# A nanobody against a YdhG-like domain-containing protein

The site on this target, a YdhG-like domain-containing protein from Spirochaetota, posed a problem of mixed chemistry. Aromatic and aliphatic side chains lay among glutamines, histidines and lysines, across helix, strands and loops. A binder had to cover nonpolar surface without stranding polar groups that would otherwise bond to water.

Target sequence: MKVEIQHYISQFPENIQQKLLRIREILYEEVPDADEAIKYQLPTIIWHGNLIHYGAFKNHIGIYPSPNVLEQLKEEIKEYTTSKGAIQFNNVKELPEDLIRKIVIMRKIEKTEEINKSKV

Starting nanobody sequence: QVKLEESGGGLVQAGGSLRLSCAASGSTSSIFVMGWFRQAPGKEREFVADINLNTGSTYYADSVKGRFTIYRDNYKNTVYLQMNSLKPEDTAVYYCNAVNRDDLKEYWGQGTQVTVSS

This is the structural model for those sequences.
Amino acid sequence: MKVEIQHYISQFPENIQQKLLRIREILYEEVPDADEAIKYQLPTIIWHGNLIHYGAFKNHIGIYPSPNVLEQLKEEIKEYTTSKGAIQFNNVKELPEDLIRKIVIMRKIEKTEEINKSKV
Amino acid sequence: QVKLEESGGGLVQAGGSLRLSCAASGSTSSIFVMGWFRQAPGKEREFVADINLNTGSTYYADSVKGRFTIYRDNYKNTVYLQMNSLKPEDTAVYYCNAVNRDDLKEYWGQGTQVTVSS
């Protein structure tokens, strides 16, 4: 884990730290060759550019895959607070780990398709 | 929908100090990060410092760490960059930057010139 990511995570209460670490673990399970950095004051997975941002806010954790991934999942994420490129997970609830993994897989596929289109 | 206005630039002797200000106006409720970048003639724009408006956390480029301090106004969407021990190498146009929490869209100011003479 890069020092800047460790520093970011350490500033939060222990329960939030554990959720951030679990999100990071899921990300690396699906994208094991990714790099990481702080972008926009947020932990960011780097895989052929910025892949996913994630971070903690006052009352929720946010994940930023892309507007297109969230649009494709609109029925599955109907019960969550969303914006164009962000989905929010309320701090008082358990992380929906299966949904998060699906978001990561779909974002990786989207990035792969973007790379393939630029070659054509 | 977000407008950033920088001020406080100018000419200063090496070793001197300046304070830059950036006021955000418009649809600012979702802005969670504000900061500063700089660009010297013939060089790429480089990160200087930013602040998380929710947590107060700050990051600094190594070249300014210990000399520059970023902080915010509690009642306004205004961010300050206190620049101490200024060097000729700090001469650049300084740009305010803000980031929207909802879509990570970035906003940029027009820039303010800082010139440090030896």

None of these binders was made or assayed; all structures and outcomes were computed. Residues are numbered sequentially along each chain, without an antibody numbering scheme.

Trial 1. D50W in CDR2 and E106Q in CDR3 together sharply decreased predicted affinity. Originally, D50 hydrogen-bonded to target Q41, and E106 lay against target Y40. The variant could not be placed reliably, so neither mutation could be singled out.

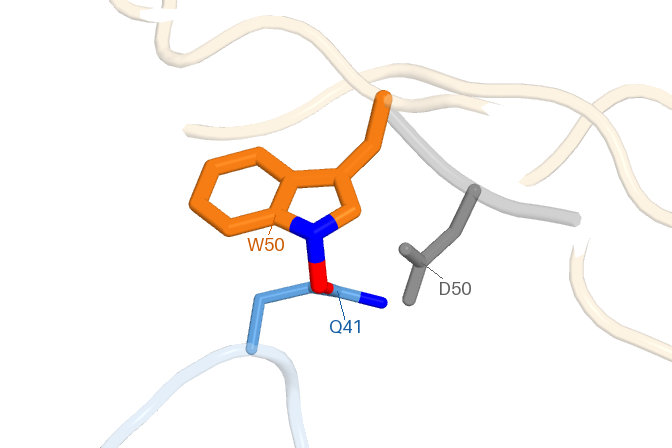
D50W beside target Q41, with the old side chain gray, the new one orange and the target's residues blue. Each close-up shows one of several predicted models, with close polar atoms joined by dashes; the text counts only contacts that most of the models share.

Trial 2. With D50R and the CDR3 mutation L104F, the design ranked far worse than the start. L104 had nestled among target Y40, L42, H53 and Y64. Crowding there, or the charge reversal beside target Q41, may have been responsible, but no dependable pose emerged.

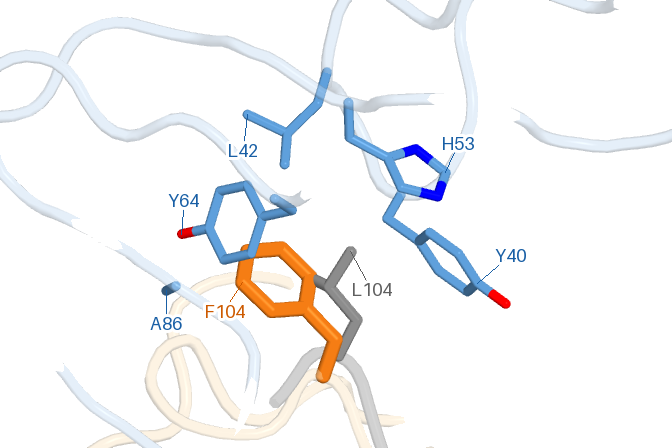
L104F laid onto the earlier pose, among target Y40, L42, H53 and Y64.

Trial 3. R101E in CDR3 increased predicted affinity. Both side chains rested against target F57, and the backbone hydrogen bond to target Y64 persisted. Elsewhere, binder T55 gained packing and a hydrogen bond with target Q11. An acid may have suited this lysine-bearing site, although the local contacts did not explain the gain. This became the best design so far.

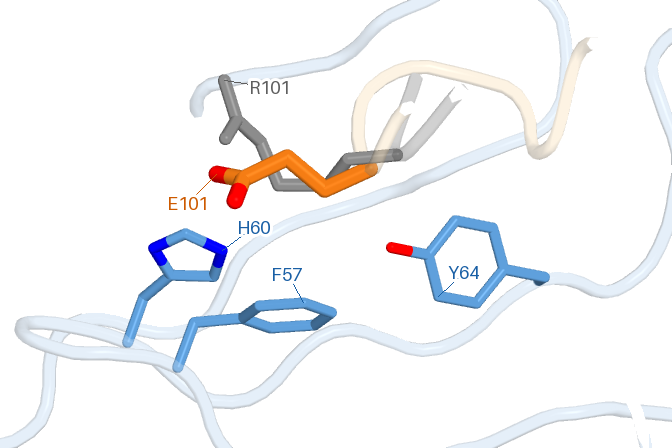
R101E with target F57, H60 and Y64.

Trial 4. Combining V33D in CDR1 with N54P in CDR2 was expected to hurt greatly. V33 had contacted target Q41, while N54 only grazed target F57. The variant's placement was uncertain; burying a charge and constraining the loop were both plausible costs.

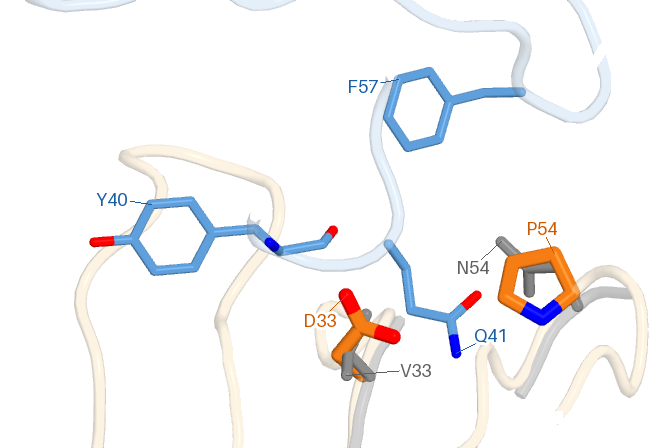
V33D and N54P laid onto the earlier pose, near target Y40, Q41 and F57.

Trial 5. D50W alone ranked worse than the best design so far. Tryptophan still met target Q41 but lacked aspartate's hydrogen bond. The pose shifted: binder N52 left target Q41 and replaced binder S57 as a hydrogen-bond partner of target Q11. In this setting, the large ring apparently required a costly rearrangement.

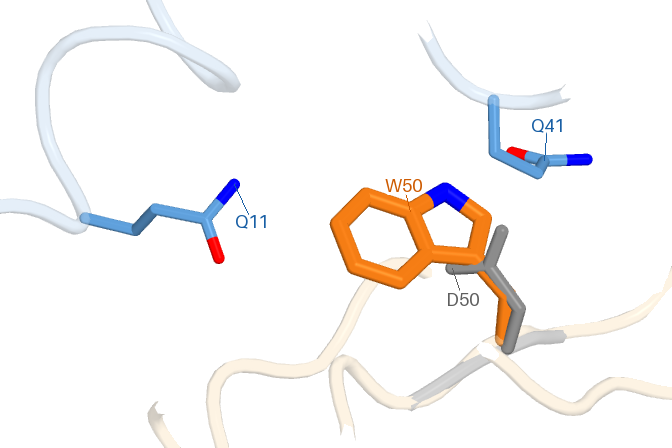
D50W with target Q11 and Q41, the old binder laid onto the new pose.

Trial 6. V99P in CDR3 caused a large decrease in predicted affinity. Proline preserved valine's contact with target Y40, yet binder N52 lost target Q41 and binder T55 lost target Q11. Proline restricts the backbone and removes its amide hydrogen, so a distortion may have spread beyond CDR3.

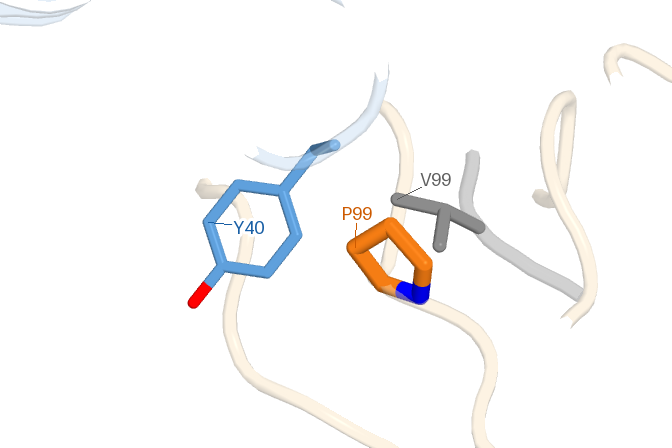
V99P beside target Y40.

Trial 7. F32Y in CDR1 left predicted affinity essentially unchanged and was not kept. The ring still lay against target L42 and F57, and its new hydroxyl bonded to the backbone of target Y40. That bond perhaps only repaid the cost of taking the hydroxyl out of water.

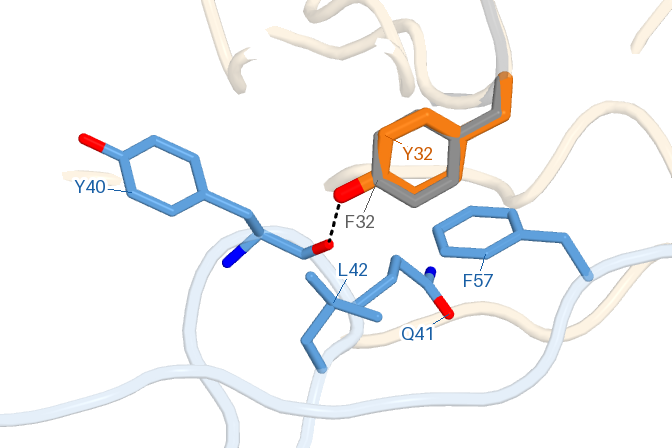
F32Y with target Y40, Q41, L42 and F57.

Trial 8. T55V in CDR2 was expected to reduce affinity. Valine, nearly threonine's shape, retained contact with target Q11 and F12 but could not hydrogen-bond to that glutamine. Binder D50 and S57 also lost their bonds to target Q41. The hydroxyl seemed to help position the loop.

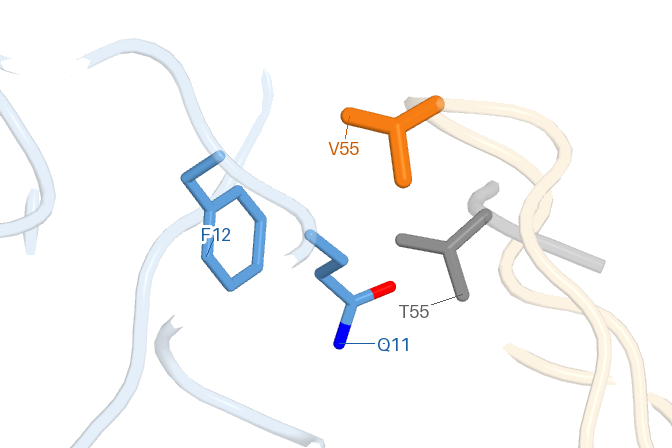
T55V beside target Q11 and F12.

Trial 9. N52Y in CDR2 was expected to enhance affinity. Asparagine had contacted only target Q41; tyrosine spanned target Y8, Q11 and Q41 and hydrogen-bonded to the last one's backbone. Binder N54, S57 and Y59 gained packing against target K58, Q11 and H7, respectively. Bridging helix and loop apparently outweighed the hydrogen bonds lost by binder D50 and S57. N52Y was carried forward alongside R101E.

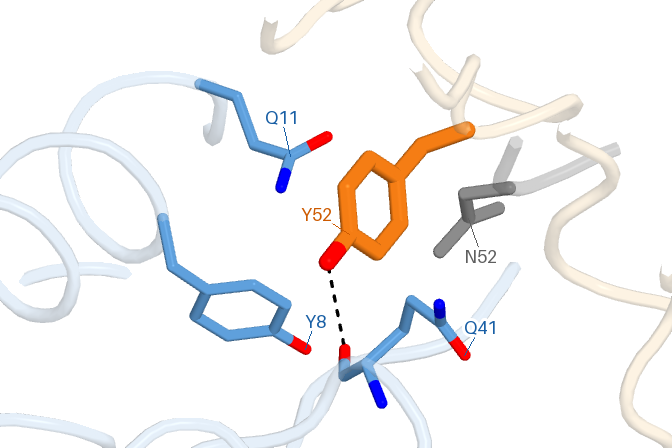
N52Y with target Y8, Q11 and Q41.

Trial 10. S57G in CDR2 ranked about level with the best design so far and was not adopted. Serine's contact with target Q11 nearly vanished with glycine, suggesting that it had contributed little.

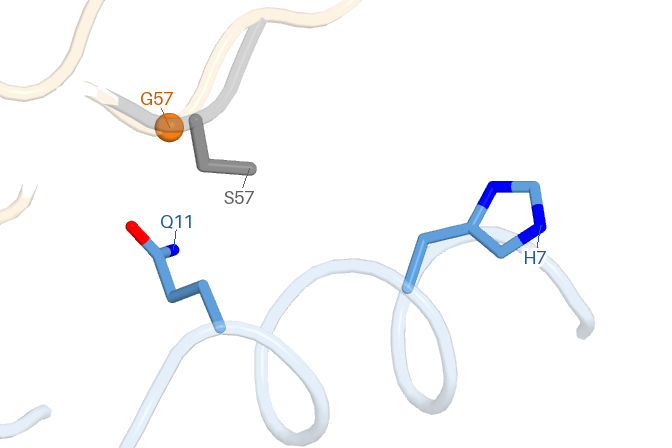
S57G near target H7 and Q11.

Trial 11. After F32S, predicted affinity decreased steeply. Serine still reached target F57 but not L42, and binder Y52 and T55 lost packing against target Q41 and Q11, respectively. A small polar group probably left the ring's hydrophobic space unfilled.

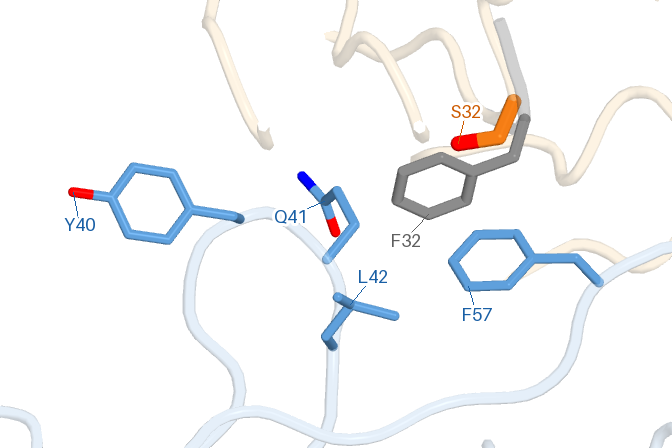
F32S with target Y40, Q41, L42 and F57.

Trial 12. T55L was expected to hurt binding. Leucine kept contact with target F12 but gave up both the packing and the hydrogen bond to target Q11, which bonded to binder S57 instead. As with valine, nonpolar surface seemed a poor substitute for threonine's hydroxyl.

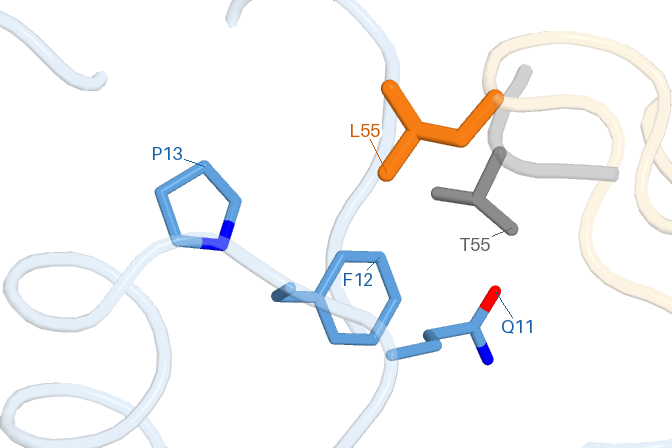
T55L beside target Q11, F12 and P13.

Trial 13. Y52H ranked far worse. Histidine touched target Q41 without bonding to its backbone, and no longer reached target Y8 or Q11. Binder T55 also lost its hold on target Q11. Although binder D50 and S57 regained bonds to target Q41, the smaller ring appeared too short to bridge helix and loop.

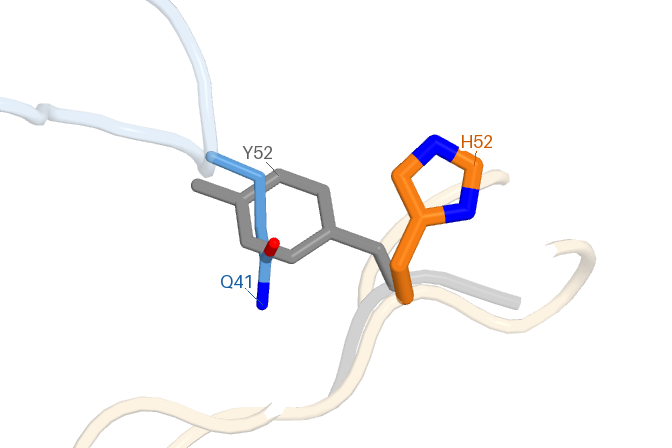
Y52H beside target Q41, the old binder laid onto the new pose.

Trial 14. F32M was expected to reduce affinity greatly. Phenylalanine had covered target L42 and F57, whereas the methionine variant had no trustworthy placement. Together with the tyrosine and serine results, this suggested that the position needed a flat ring, beyond simple hydrophobicity.

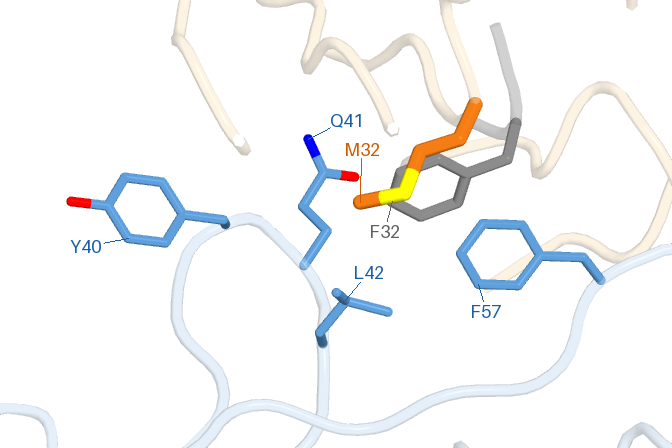
F32M with target Y40, Q41, L42 and F57.

Trial 15. The CDR2 pair N54D and S57N sharply decreased predicted affinity. Both kept their contacts and added hydrogen bonds, D54 to the backbone of target K58 and N57 to target Q11. Binder E101 also bonded to target H60. However, binder Y52 and T55 lost their packing against target Q11, which may have cost more than the new bonds returned.

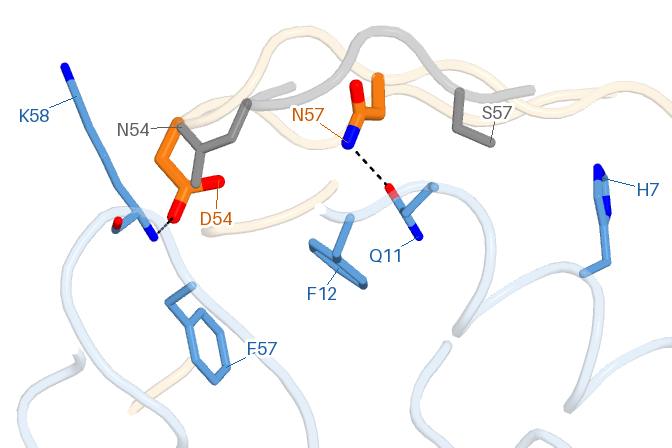
N54D and S57N with target H7, Q11, F12, F57 and K58.

Trial 16. With V99A and D102G in CDR3, the design ranked far worse. V99 had by now only brushed target Y40 and Q41, and alanine settled against the latter. Glycine lost the backbone hydrogen bond from D102 to target S83. That loss or a floppier loop could have mattered, but the mutations were not separated.

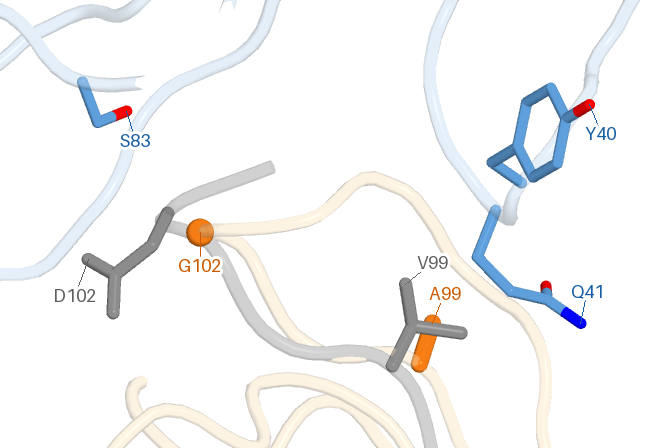
V99A and D102G with target Y40, Q41 and S83.

Trial 17. V33T together with Y52H was expected to hurt severely. Threonine maintained valine's contact with target Q41, while histidine again lost target Y8, Q11 and the backbone bond. Y52H alone had already produced a large drop, so the effect of V33T remained unclear.

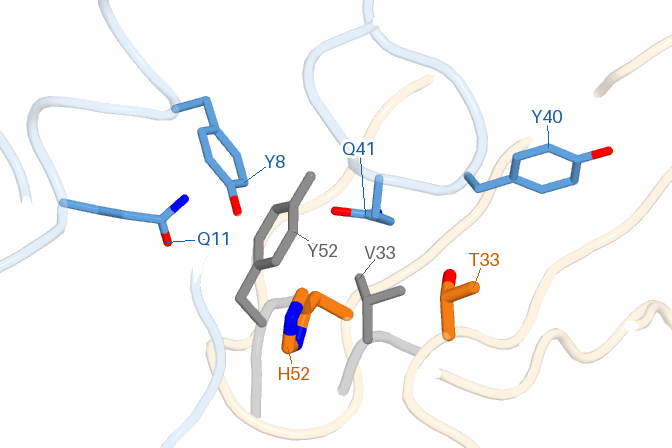
V33T and Y52H with target Y8, Q11, Y40 and Q41.

Trial 18. D50W together with E101Y increased predicted affinity, and both were kept. D50 had been only skimming target Q41; tryptophan lay against both that residue and target I38. Y101 retained the contact with target F57 and backbone bond to target Y64, adding contact with target H60. Binder Y59 gained a bond to the backbone of target Y8. Tryptophan may have been easier to accept than in trial 5 because aspartate's hydrogen bond was already gone, but neither mutation could be credited alone.

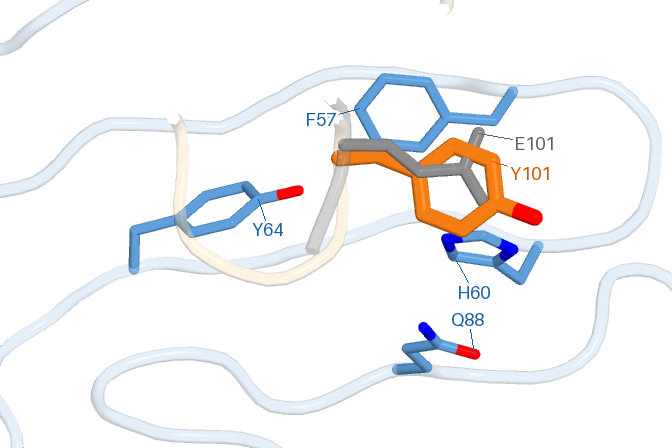
E101Y with target F57, H60, Y64 and Q88.

The best design overall came from trial 18 and carried D50W, N52Y and R101Y relative to the start. It ranked far better than the starting nanobody, with a confidently predicted interface.

Final sequence: QVKLEESGGGLVQAGGSLRLSCAASGSTSSIFVMGWFRQAPGKEREFVAWIYLNTGSTYYADSVKGRFTIYRDNYKNTVYLQMNSLKPEDTAVYYCNAVNYDDLKEYWGQGTQVTVSS

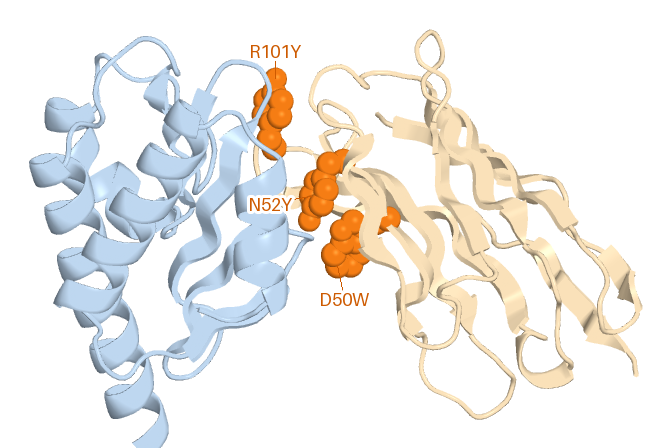
The final complex, with the target pale blue, the binder pale orange and side chains that differ from the start as orange spheres.

The predictions favored aromatic packing supported by a few well-placed hydrogen bonds. On the binder, that meant phenylalanine or tyrosine at 32 against target L42 and F57, tyrosine at 52 bridging target Y8, Q11 and Q41, and threonine at 55 bonding to target Q11. Binder W50 and Y101 were favored as a pair with Y52 present. Binder V33, Y59, D102, L104 and E106 also lined the interface, though none was changed alone, while position 57 tolerated glycine.

The predictions disfavored serine or methionine at binder position 32, histidine at 52, purely nonpolar side chains at 55 and proline at 99. They also argued against adding hydrogen bonds at the expense of packing around target Q11.